# Building a minibinder for RimM, one replacement at a time

Target, the ribosome maturation factor RimM from a Leptospiraceae bacterium (possibly one domain of it): MAYLSLARIKKLVHSGKGIYICTCPGDGLGTLGSFEAFLIPGKLGPDRPPYEGRLDAIPSDACQVQVQRNSAVRSGRCRISIAPDTGEFSGYWLFVNETALHADKGSDLYVFELLQYRCMDRGGAEGVAITGYSETGAHGLLEVNWQGRTILVPLSDKHVLIDQENATVTFTDLRSLDPSDD
Starting binder, a 69-residue minibinder: DEDEDEDEDEDAFDKALKVEKEIKKKFNPDFDKMTPKQLRRLQRPILPFLRKNGLINLFYFVKYFRLKQ

Here is the predicted structure of the unmutated complex.
């Protein structure tokens, strides 16, 4: 069970109404309308892990709230309503339980789900790991560690075979994409 | 534009949006039509940019995608 960051709360727009502007890369906030969330202060001491993506547990001092998206997501920003509101949530991170994001599992896959899959090369060997992801607009790029080397792999069916039933990812073309083969 | 953002602390999500915008603007890649050689060459300018911003290895995007099922 994991919690995923969907947004960073930037500014209070309407004092007393609990409406904020947030930044929200990716698709999570845009697919949710009204949902439960956990707000975590943005400034943490050295002994708190970064909030940039994923937590295995919500800190006990997190604020549990109900959130409603109040605008379309445009250029990674939108307005949200937060209840209950303290007026002080600017700078907080907004996390949700990943189960809120599993509603359409049959045909779609989130990147965070893919990162949990077992990886292998064409021959079935397990010397392959996904170490990152970057959005480019058309296709994402996976950062893949293979034999101690970093290879950028387009997330497309030309280079990546995904088996959702077995939760595996097969990289079919790593040798050809390895920059050291020039 | 040289005006500074008045919220000067850039967080990981600000960096992620900036990186996505820059890659789209500078490279506008069509990965489905690129050969392996073209993809290898594309890594040279992209990887240092991703590493400089420090996000790609620590950042989980909540992004839908559909591969053929």
């Amino acid at each position: 069970m994991a919690y995923l960051s969907l947004a960073r709360i930037k500014k209070l727009v309407h004092s007393g109404k609990g409406i904020y502007i947030c930044t929200c890369p990716g698709d999570g906030l845009g697919t949710l309308g009204s949902f439960e969330a956990f707000l975590i202060p943005g400034k943490l001491g050295p002994d708190r892990p970064p909030y940039e993506g994923r937590l295995d547990a919500i800190p006990s001092d997190a604020c549990q709230v109900q959130v409603q998206r109040n605008s379309a997501v445009r250029s990674g920003r939108c307005r949200i309503s937060i209840a209950p509101d303290t007026g002080e949530f600017s700078g907080y991170w907004l996390f949700v339980n990943e189960t809120a994001l599993h509603a359409d599992k049959g045909s779609d896959l989130y990147v965070f789900e893919l990162l949990q899959y077992r990886c292998m090369d064409r021959g079935g060997a397990e010397g392959v790991a996904i170490t990152g992801y970057s959005e480019t607009g058309a296709h994402g790029l996976l950062e893949v560690n293979w034999q101690g080397r970093t290879i950028l792999v387009p997330l497309s069916d030309k280079h990546v075979l995904i088996d959702q039933e077995n939760a595996t990812v097969t990289f079919t073309d790593l040798r050809s994409l390895d920059p050291s083969d020039d | 534009d040289e005006d500074e953002d008045e919220d000067e602390d850039e967080d990981a999500f600000d960096k992620a949006l900036k990186v996505e915008k820059e890659i789209k603007k500078k490279f506008n890649p069509d990965f489905d039509k690129m050969t392996p050689k073209q993809l290898r060459r594309l890594q040279r300018p992209i990887l240092p940019f991703l590493r400089k911003n420090g996000l790609i290895n620590l950042f989980y995007f909540v992004k839908y995608f559909r591969l053929k099922q």

RimM helps bacteria mature the small subunit of the ribosome. Everything said here about structure and binding is inferred by computation, not observed in an experiment, so whether any of these designs really binds is unknown.

## The site

The starting binder meets the target in three places. Its helix 2 lies over a greasy patch with a charged rim: target residues S5, L6, A7, P25 and W93, with R8 and K10 nearby. Its helix 3 covers T150, L152 and P154 and reaches S176 to D182, where R40 pairs with the acidic D182. Its C-terminal tail, from about I56 onward, runs beside D27 and the stretch D108 to F112, joined to it partly by backbone hydrogen bonds. A loop between the two helices places F31 against T136, H139, L141 and P154.

Each step below tries replacements on the current lead, the best design at that point.

## Step 1: F31L, N57S, Q69R

Q: In the starting binder, F31 touches the target's T136, H139, L141 and P154. N57, in the loop after helix 3, only skirts T131, G132 and E143, and Q69, the last residue, has no steady partner. What do F31L, N57S and Q69R do together?

A: Computed binding stays about level, and the current lead is unchanged. L31 keeps H139 and P154, and its backbone gains a hydrogen bond to H139, but T136 and L141 are lost. S57 and R69 stay at the margins. Small gains and losses probably cancel.

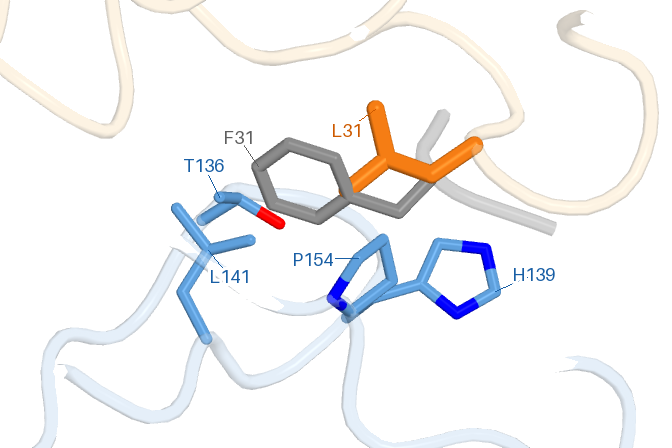
F31L, with target residues T136, H139, L141 and P154; the old side chain is gray, the new one orange and the target's residues blue. The close-ups each come from a single predicted structure, whose polar contacts are dashed; the text goes by what most predictions agree on, which may be fewer bonds.

## Step 2: K63S, Y64T, L67V

Q: These three sit in the tail. K63 forms a salt bridge with the target's D27 and pairs through its backbone with V111. Y64 touches T31, D108 and Y110, and L67 rests on S156 and I162. What follows from K63S, Y64T and L67V?

A: The trio is predicted to stabilize the complex by a large margin, and all three are carried forward. The tail settles differently: S63 now pairs by backbone with F112, T64 with D27 and G28, and V67 with L109. V67 also lies among L109, Y110, V111, L114 and L155. A likely reason is that a greasy side chain now sits in a greasy pocket, though no replacement was tested alone.

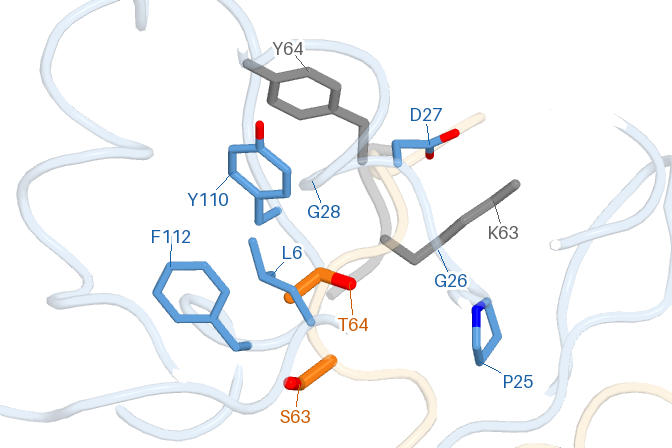
K63S and Y64T, the old binder laid onto the new pose, with target residues L6, P25, G26, D27, G28, Y110 and F112.

## Step 3: L17V, L47F

Q: L17 on helix 2 touches the target's T23, P25 and G76. L47 on helix 3 touches T150 and L152. How does the current lead respond to L17V and L47F?

A: Predicted affinity is lower, so neither is kept. V17 holds P25 and G76 but loses T23, as might be expected of a shorter side chain. F47 keeps both of its partners, yet nearby L50 loses L152. The two effects cannot be separated.

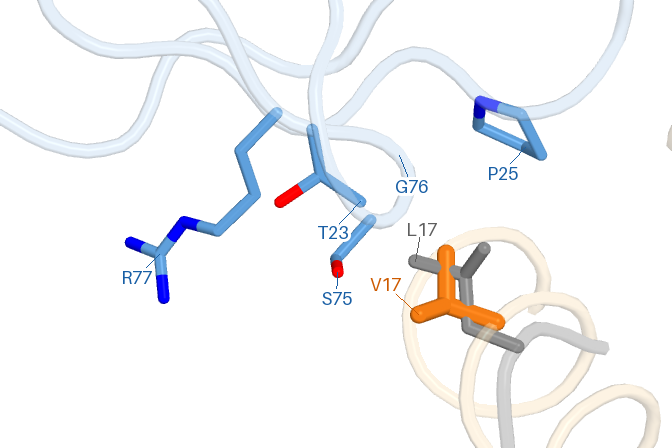
L17V, with target residues T23, P25, S75, G76 and R77.

## Step 4: F31L, R66K, Q69R

Q: F31 holds its four partners as before. In the current lead, R66 in the tail has a salt bridge with the target's D108 and a hydrogen bond to Y110, and its backbone bonds to D27. Q69 now touches S156, D157 and I162, and its side chain bonds to the backbone of V160. What happens with F31L, R66K and Q69R?

A: Computed binding goes down a long way, and the lead stands. K66 keeps the D108 salt bridge but loses the bond to Y110. R69 swaps its neighbors for a salt bridge with D157, while L31 again loses T136 and L141. Lysine matches arginine's charge but has fewer groups for hydrogen bonding, which may be part of the cost.

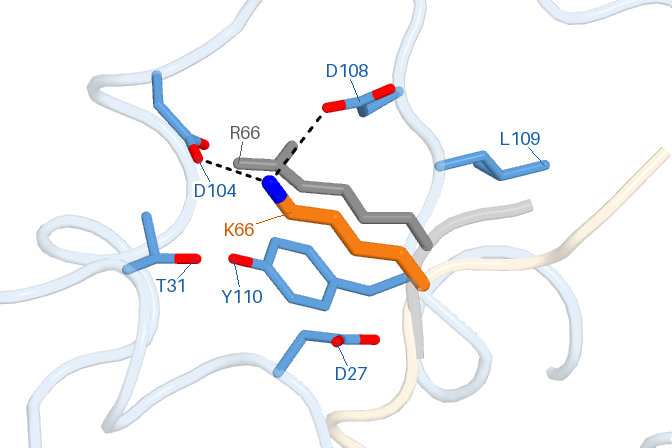
R66K, with target residues D27, T31, D104, D108, L109 and Y110.

## Step 5: F31L, K68R

Q: K68, near the end of the tail, reaches the target's H139 through a backbone hydrogen bond, and F31 touches H139 too. What does F31L do when paired with K68R?

A: The pair is predicted to destabilize the complex strongly, and neither is kept. R68 gains a salt bridge with E135, but its backbone bond to H139 is gone, and L31 keeps only H139 and P154. The new charge pair evidently does not make up for the rest in the model, perhaps because leucine is smaller than phenylalanine.

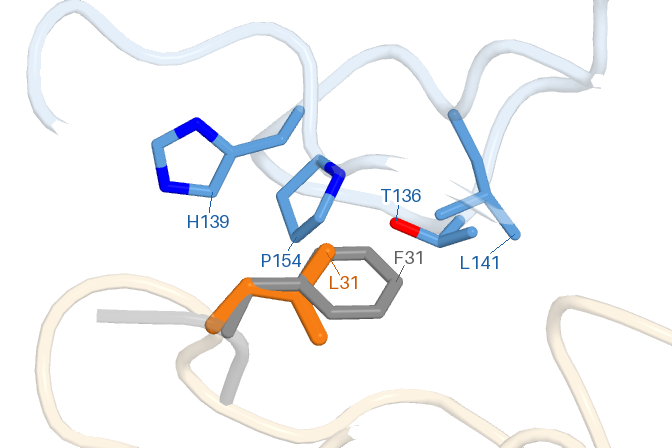
F31L, with target residues T136, H139, L141 and P154.

## Step 6: R66K, Q69R

Q: Here F31 stays. R66 still holds the target's D108, Y110 and D27, and Q69 still sits by S156, D157, I162 and V160. Where do R66K and Q69R lead on their own?

A: Much lower predicted affinity again, so a large drop does not require F31L. K66 keeps its salt bridge with D108 and finds T31 in place of its bond to Y110. R69 retains I162 and bonds to Q164, but loses S156, D157 and V160. The lost contacts at position 69 are a plausible cause, though R66K may share it.

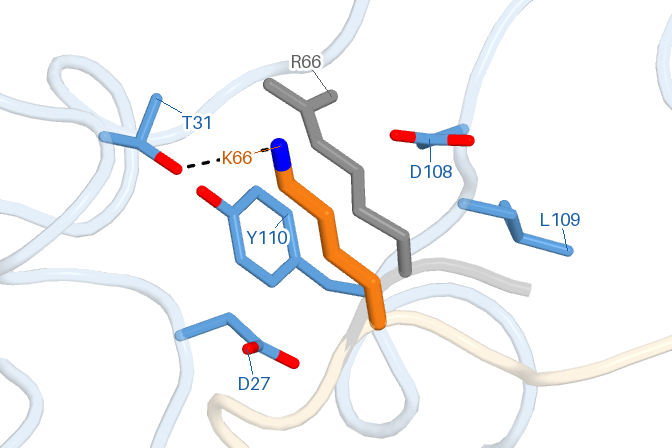
R66K, with target residues D27, T31, D108, L109 and Y110.

## Step 7: A12E, F31L

Q: A12, on helix 2, lies at the fringe of the target's W93, while F31 holds its usual four partners. What do A12E and F31L bring?

A: Computed binding falls sharply, and the lead is kept. E12 finds no steady partner, L31 holds only P154, and the binder shifts. In the new position D11 loses W93 and its salt bridge with K10. Swapping small, uncharged alanine for charged glutamate beside a tryptophan may be unfavorable, but the pair cannot be untangled.

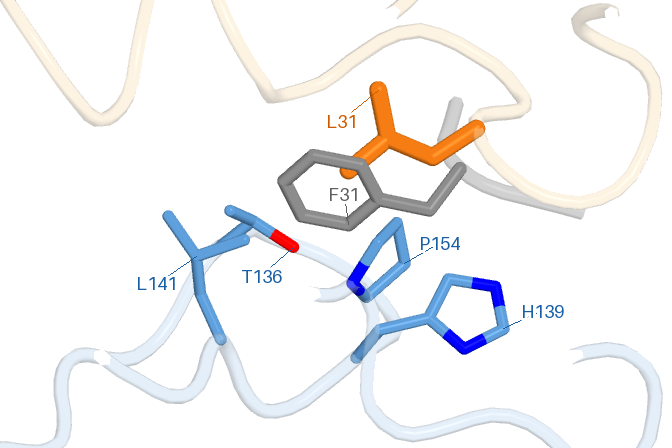
F31L, with target residues T136, H139, L141 and P154.

## Step 8: L58R, Q69R

Q: L58, in the loop after helix 3, grazes the target's T131 and G132. Q69 is well placed against S156, D157, I162 and V160. What is the effect of L58R with Q69R?

A: The complex is predicted to be destabilized, plainly but not drastically, and both are dropped. R58 still only grazes T131. R69 gives up all of Q69's contacts for a hydrogen bond to Q164, so the loss probably lies mostly at the tail's end.

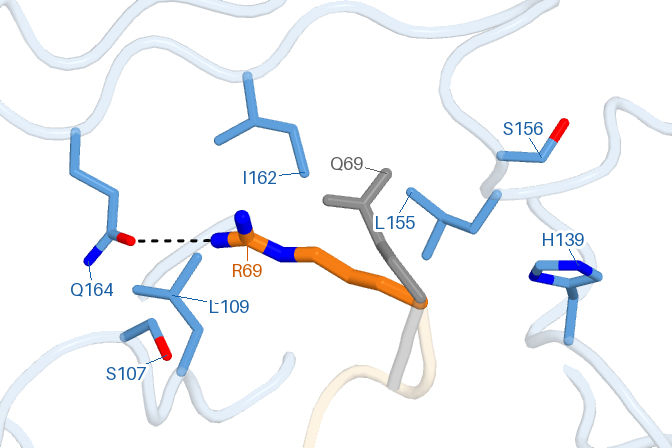
Q69R, with target residues S107, L109, H139, L155, S156, I162 and Q164.

## Step 9: F31L, K68R, Q69R

Q: All three positions are familiar: F31 by the target's T136, H139, L141 and P154, K68 with its backbone bond to H139, and Q69 by S156 to I162. What if F31L, K68R and Q69R come together?

A: Predicted affinity is far lower, and the lead holds. R68 does gain a salt bridge with E135 and backbone bonds to Y133 and G140. Against that, L31 loses T136 and L141, and R69 keeps only a bond to Q164. Gains at one position seem not to pay for losses at the others.

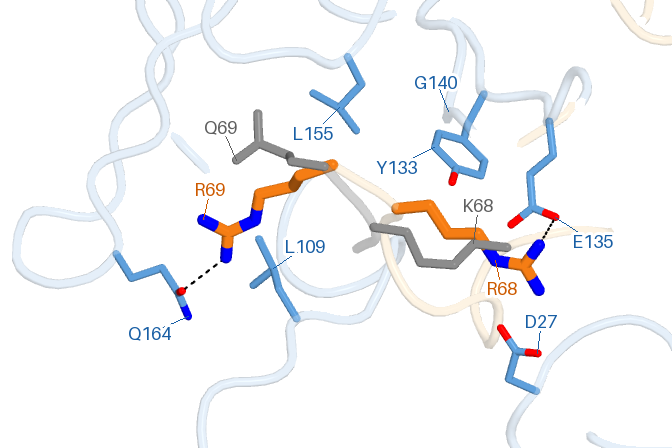
K68R and Q69R, with target residues D27, L109, Y133, E135, G140, L155 and Q164.

## Step 10: R66K, K68R, Q69R

Q: Three neighboring tail residues change at once. R66 holds the target's D108 and Y110, K68 bonds to H139 by its backbone, and Q69 fits against S156, D157 and I162. What does R66K, K68R, Q69R do?

A: It is predicted to destabilize the complex by a wide margin, and nothing is carried forward. R68 pairs with E135 and bonds to the backbone of G137, while K66 keeps D108. R69 again trades its contacts for Q164, and V67 loses L155. The fuller set of charged contacts does not rescue the tail, possibly because its snug fit matters more.

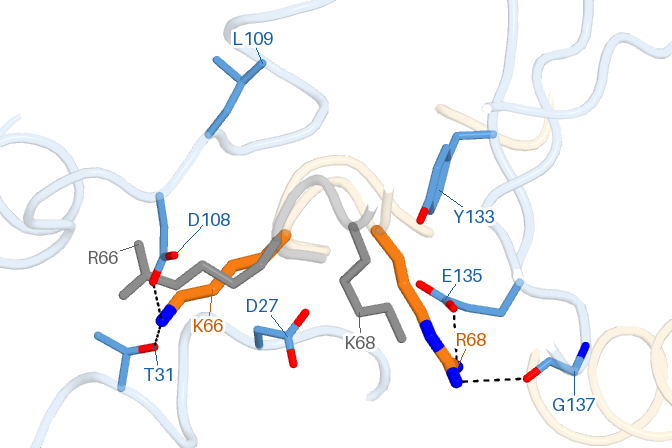
R66K and K68R, with target residues D27, T31, D108, L109, Y133, E135 and G137.

## Step 11: D14N, L17M, R40L

Q: On helix 2, D14 forms a salt bridge with the target's K10, and L17 touches T23, P25 and G76. On helix 3, R40 has a salt bridge with D182 and a side-chain bond to the backbone of S176. What comes of D14N, L17M and R40L?

A: Computed binding drops heavily, and the lead stays. The model does not settle on a trustworthy placement, so no new contacts can be described. Two of the replacements remove a charge that faced an opposite charge, which is a reasonable suspect.

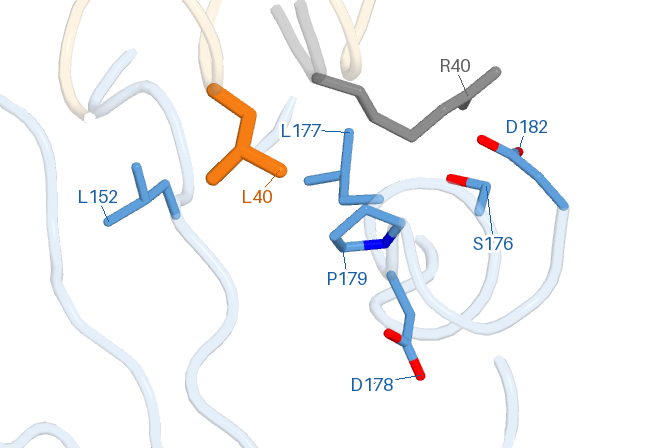
R40L, with target residues L152, S176, L177, D178, P179 and D182.

## Step 12: I23H, S63Y, F65L

Q: I23 on helix 2 touches the target's T136. In the tail, S63 pairs by backbone with F112, while F65 pairs with V111 and touches P25, G26, Y133 and E135. How do I23H, S63Y and F65L fare?

A: Predicted affinity is lower, and none is kept. H23 still touches T136. Y63 now pairs with V111 and L65 with L109, the same pairing those positions had in the starting binder. L65 also loses P25, G26 and E135, perhaps because it is smaller than phenylalanine.

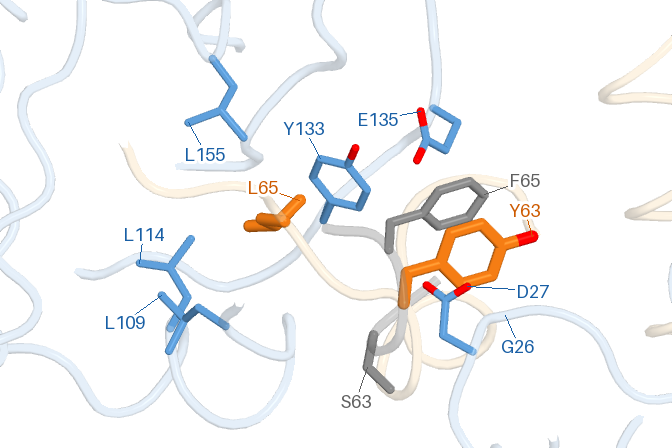
S63Y and F65L, the old binder laid onto the new pose, with target residues G26, D27, L109, L114, Y133, E135 and L155.

## Step 13: L17F, K24F, R66E

Q: L17 touches the target's T23, P25 and G76, and K24, also on helix 2, touches T136. R66 has its salt bridge with D108 and lies near D27. What do L17F, K24F and R66E produce?

A: The result is much weaker computed binding, and the lead is unchanged. F17 keeps the old partners and F24 adds S134, but E66 is left merely near S107 and D108. A negative side chain facing the acidic D27 and D108 should be repelled, the likeliest reason here.

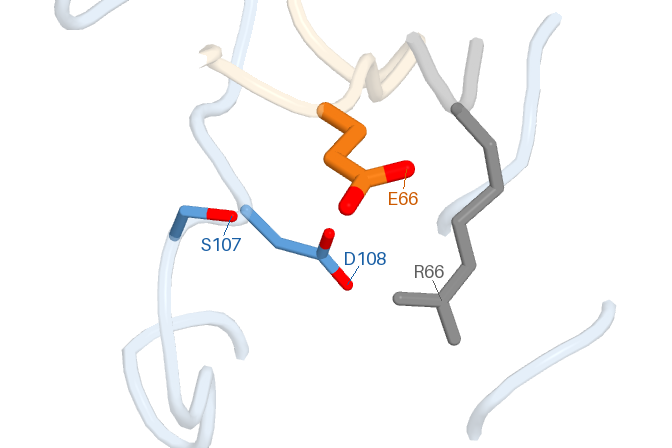
R66E, the old binder laid onto the new pose, with target residues S107 and D108.

## Step 14: D11W, I23Q, D32N

Q: D11, just before helix 2, forms salt bridges with the target's R8 and K10 and touches W93. I23 touches T136, and D32, in the loop beside F31, bonds to K158 through its backbone. What do D11W, I23Q and D32N do?

A: They are predicted to destabilize the complex severely, and all are dropped. W11 and Q23 have no steady partners, N32 bonds to S156 instead, and the binder moves so that F13 loses S5, L6 and A7. Tryptophan cannot replace the negative charge that faced R8 and K10, which probably contributes.

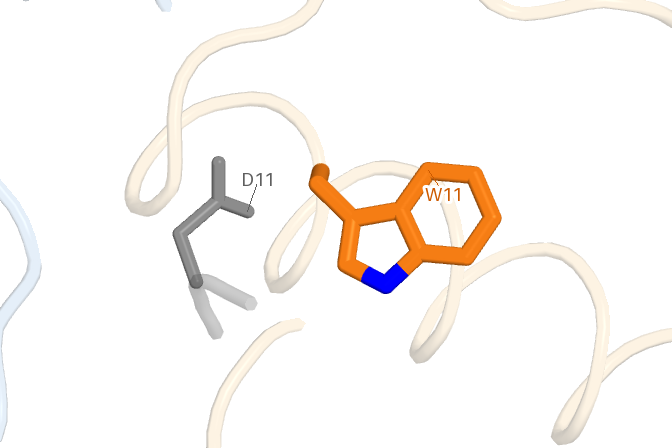
D11W, the old binder laid onto the new pose, with no target residue close enough to be drawn.

## Step 15: V62A, Q69R

Q: V62, early in the tail, only brushes the target's Y133, and Q69 keeps its place by S156, D157, V160 and I162. What follows from V62A and Q69R?

A: Computed binding goes down, and the lead remains. A62 sits a little closer on Y133, whereas R69 just skims H139 and D157. The loss again tracks the contacts that Q69 gives up.

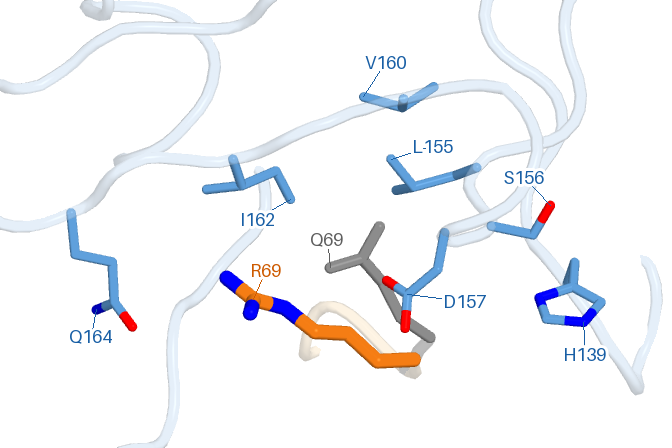
Q69R, with target residues H139, L155, S156, D157, V160, I162 and Q164.

## Step 16: L58R, K68R

Q: L58 grazes the target's T131 and G132, and K68 has its backbone bond to H139. Q69 is left alone this time. What do L58R and K68R do as a pair?

A: The pair is predicted to stabilize the complex, a plain gain, and both join the lead. R58 forms a salt bridge with E52. R68 forms one with D27 and keeps the backbone bond to H139. Positive side chains meeting acidic partners are a sensible explanation, though the share of each is unknown.

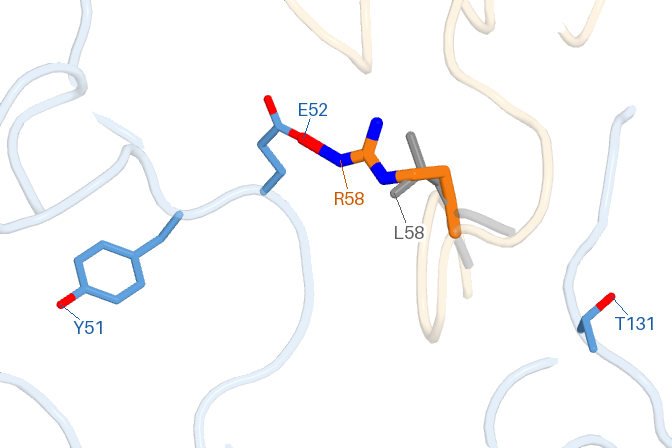
L58R, with target residues Y51, E52 and T131.

## Step 17: K21R, L47F, Q69R

Q: K21 on helix 2 has no steady target contact. L47 touches the target's T150 and L152, and Q69 bonds through its side chain to the backbone of S156 and V160. What becomes of the new lead with K21R, L47F and Q69R?

A: Predicted affinity is far lower, and the lead is kept. R21 still has no partner and F47 keeps both of its own. R69 is left with Q164, and R68 loses its salt bridge with D27. An added positive charge beside R68 might disturb that pairing.

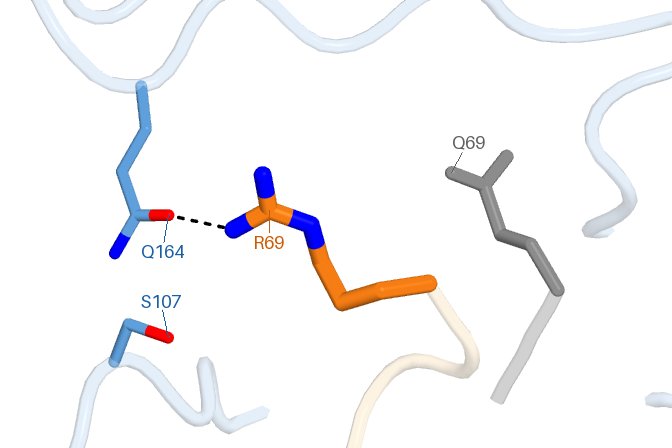
Q69R, the old binder laid onto the new pose, with target residues S107 and Q164.

## The best design

The overall best is the lead from step 16: the starting binder with L58R, K63S, Y64T, L67V and K68R. Its predicted affinity is far higher than the start's.

Final binder: DEDEDEDEDEDAFDKALKVEKEIKKKFNPDFDKMTPKQLRRLQRPILPFLRKNGLINRFYFVSTFRVRQ

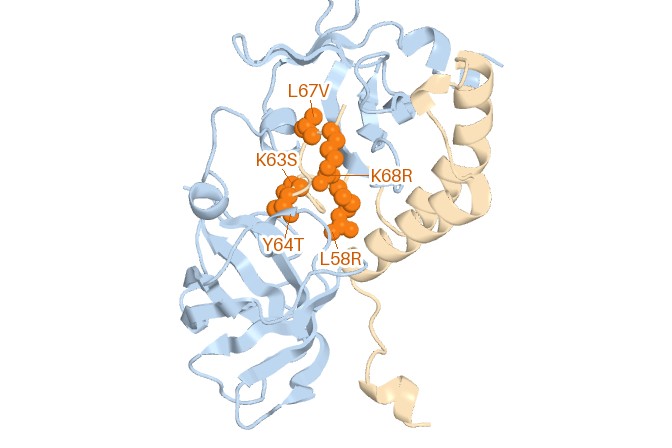
The whole final complex, target pale blue and binder pale orange, with the side chains that differ from the start as orange spheres.

## What this target wants from a binder

The predictions favor a tail that pairs by backbone with the target's D27 and L109 to F112. Small S63 and T64 and greasy V67 suit that arrangement as a set. F65 is best left aromatic, since F65L appears only in a weaker combination.

Around the tail, the target's acidic residues call for positive partners: R66 for D108, R58 for E52 and R68 for D27. R66E fared badly in company, and R66K never did well, though always alongside Q69R. K68R is less simple, since it helped only beside L58R, where it met D27 rather than E135.

At the tail's end, the predictions favor keeping the neutral, polar Q69. Once the tail had settled in step 2, every combination with Q69R was weaker, although Q69R was never tried alone.

On the helices, D11 and D14 face the basic R8 and K10, and R40 faces D182, so the predictions favor keeping those charges. L17 fills a greasy spot, and valine, methionine and phenylalanine there all came in weaker combinations. L47F did too, without a clear cause in its contacts. F31 offers a broad aromatic surface; leucine was neutral at first and later appeared only in much weaker company.

What to avoid, then, is negative charge facing D27 and D108, loss of the charges that face R8, K10 and D182, and extra bulk or charge where Q69 already fits.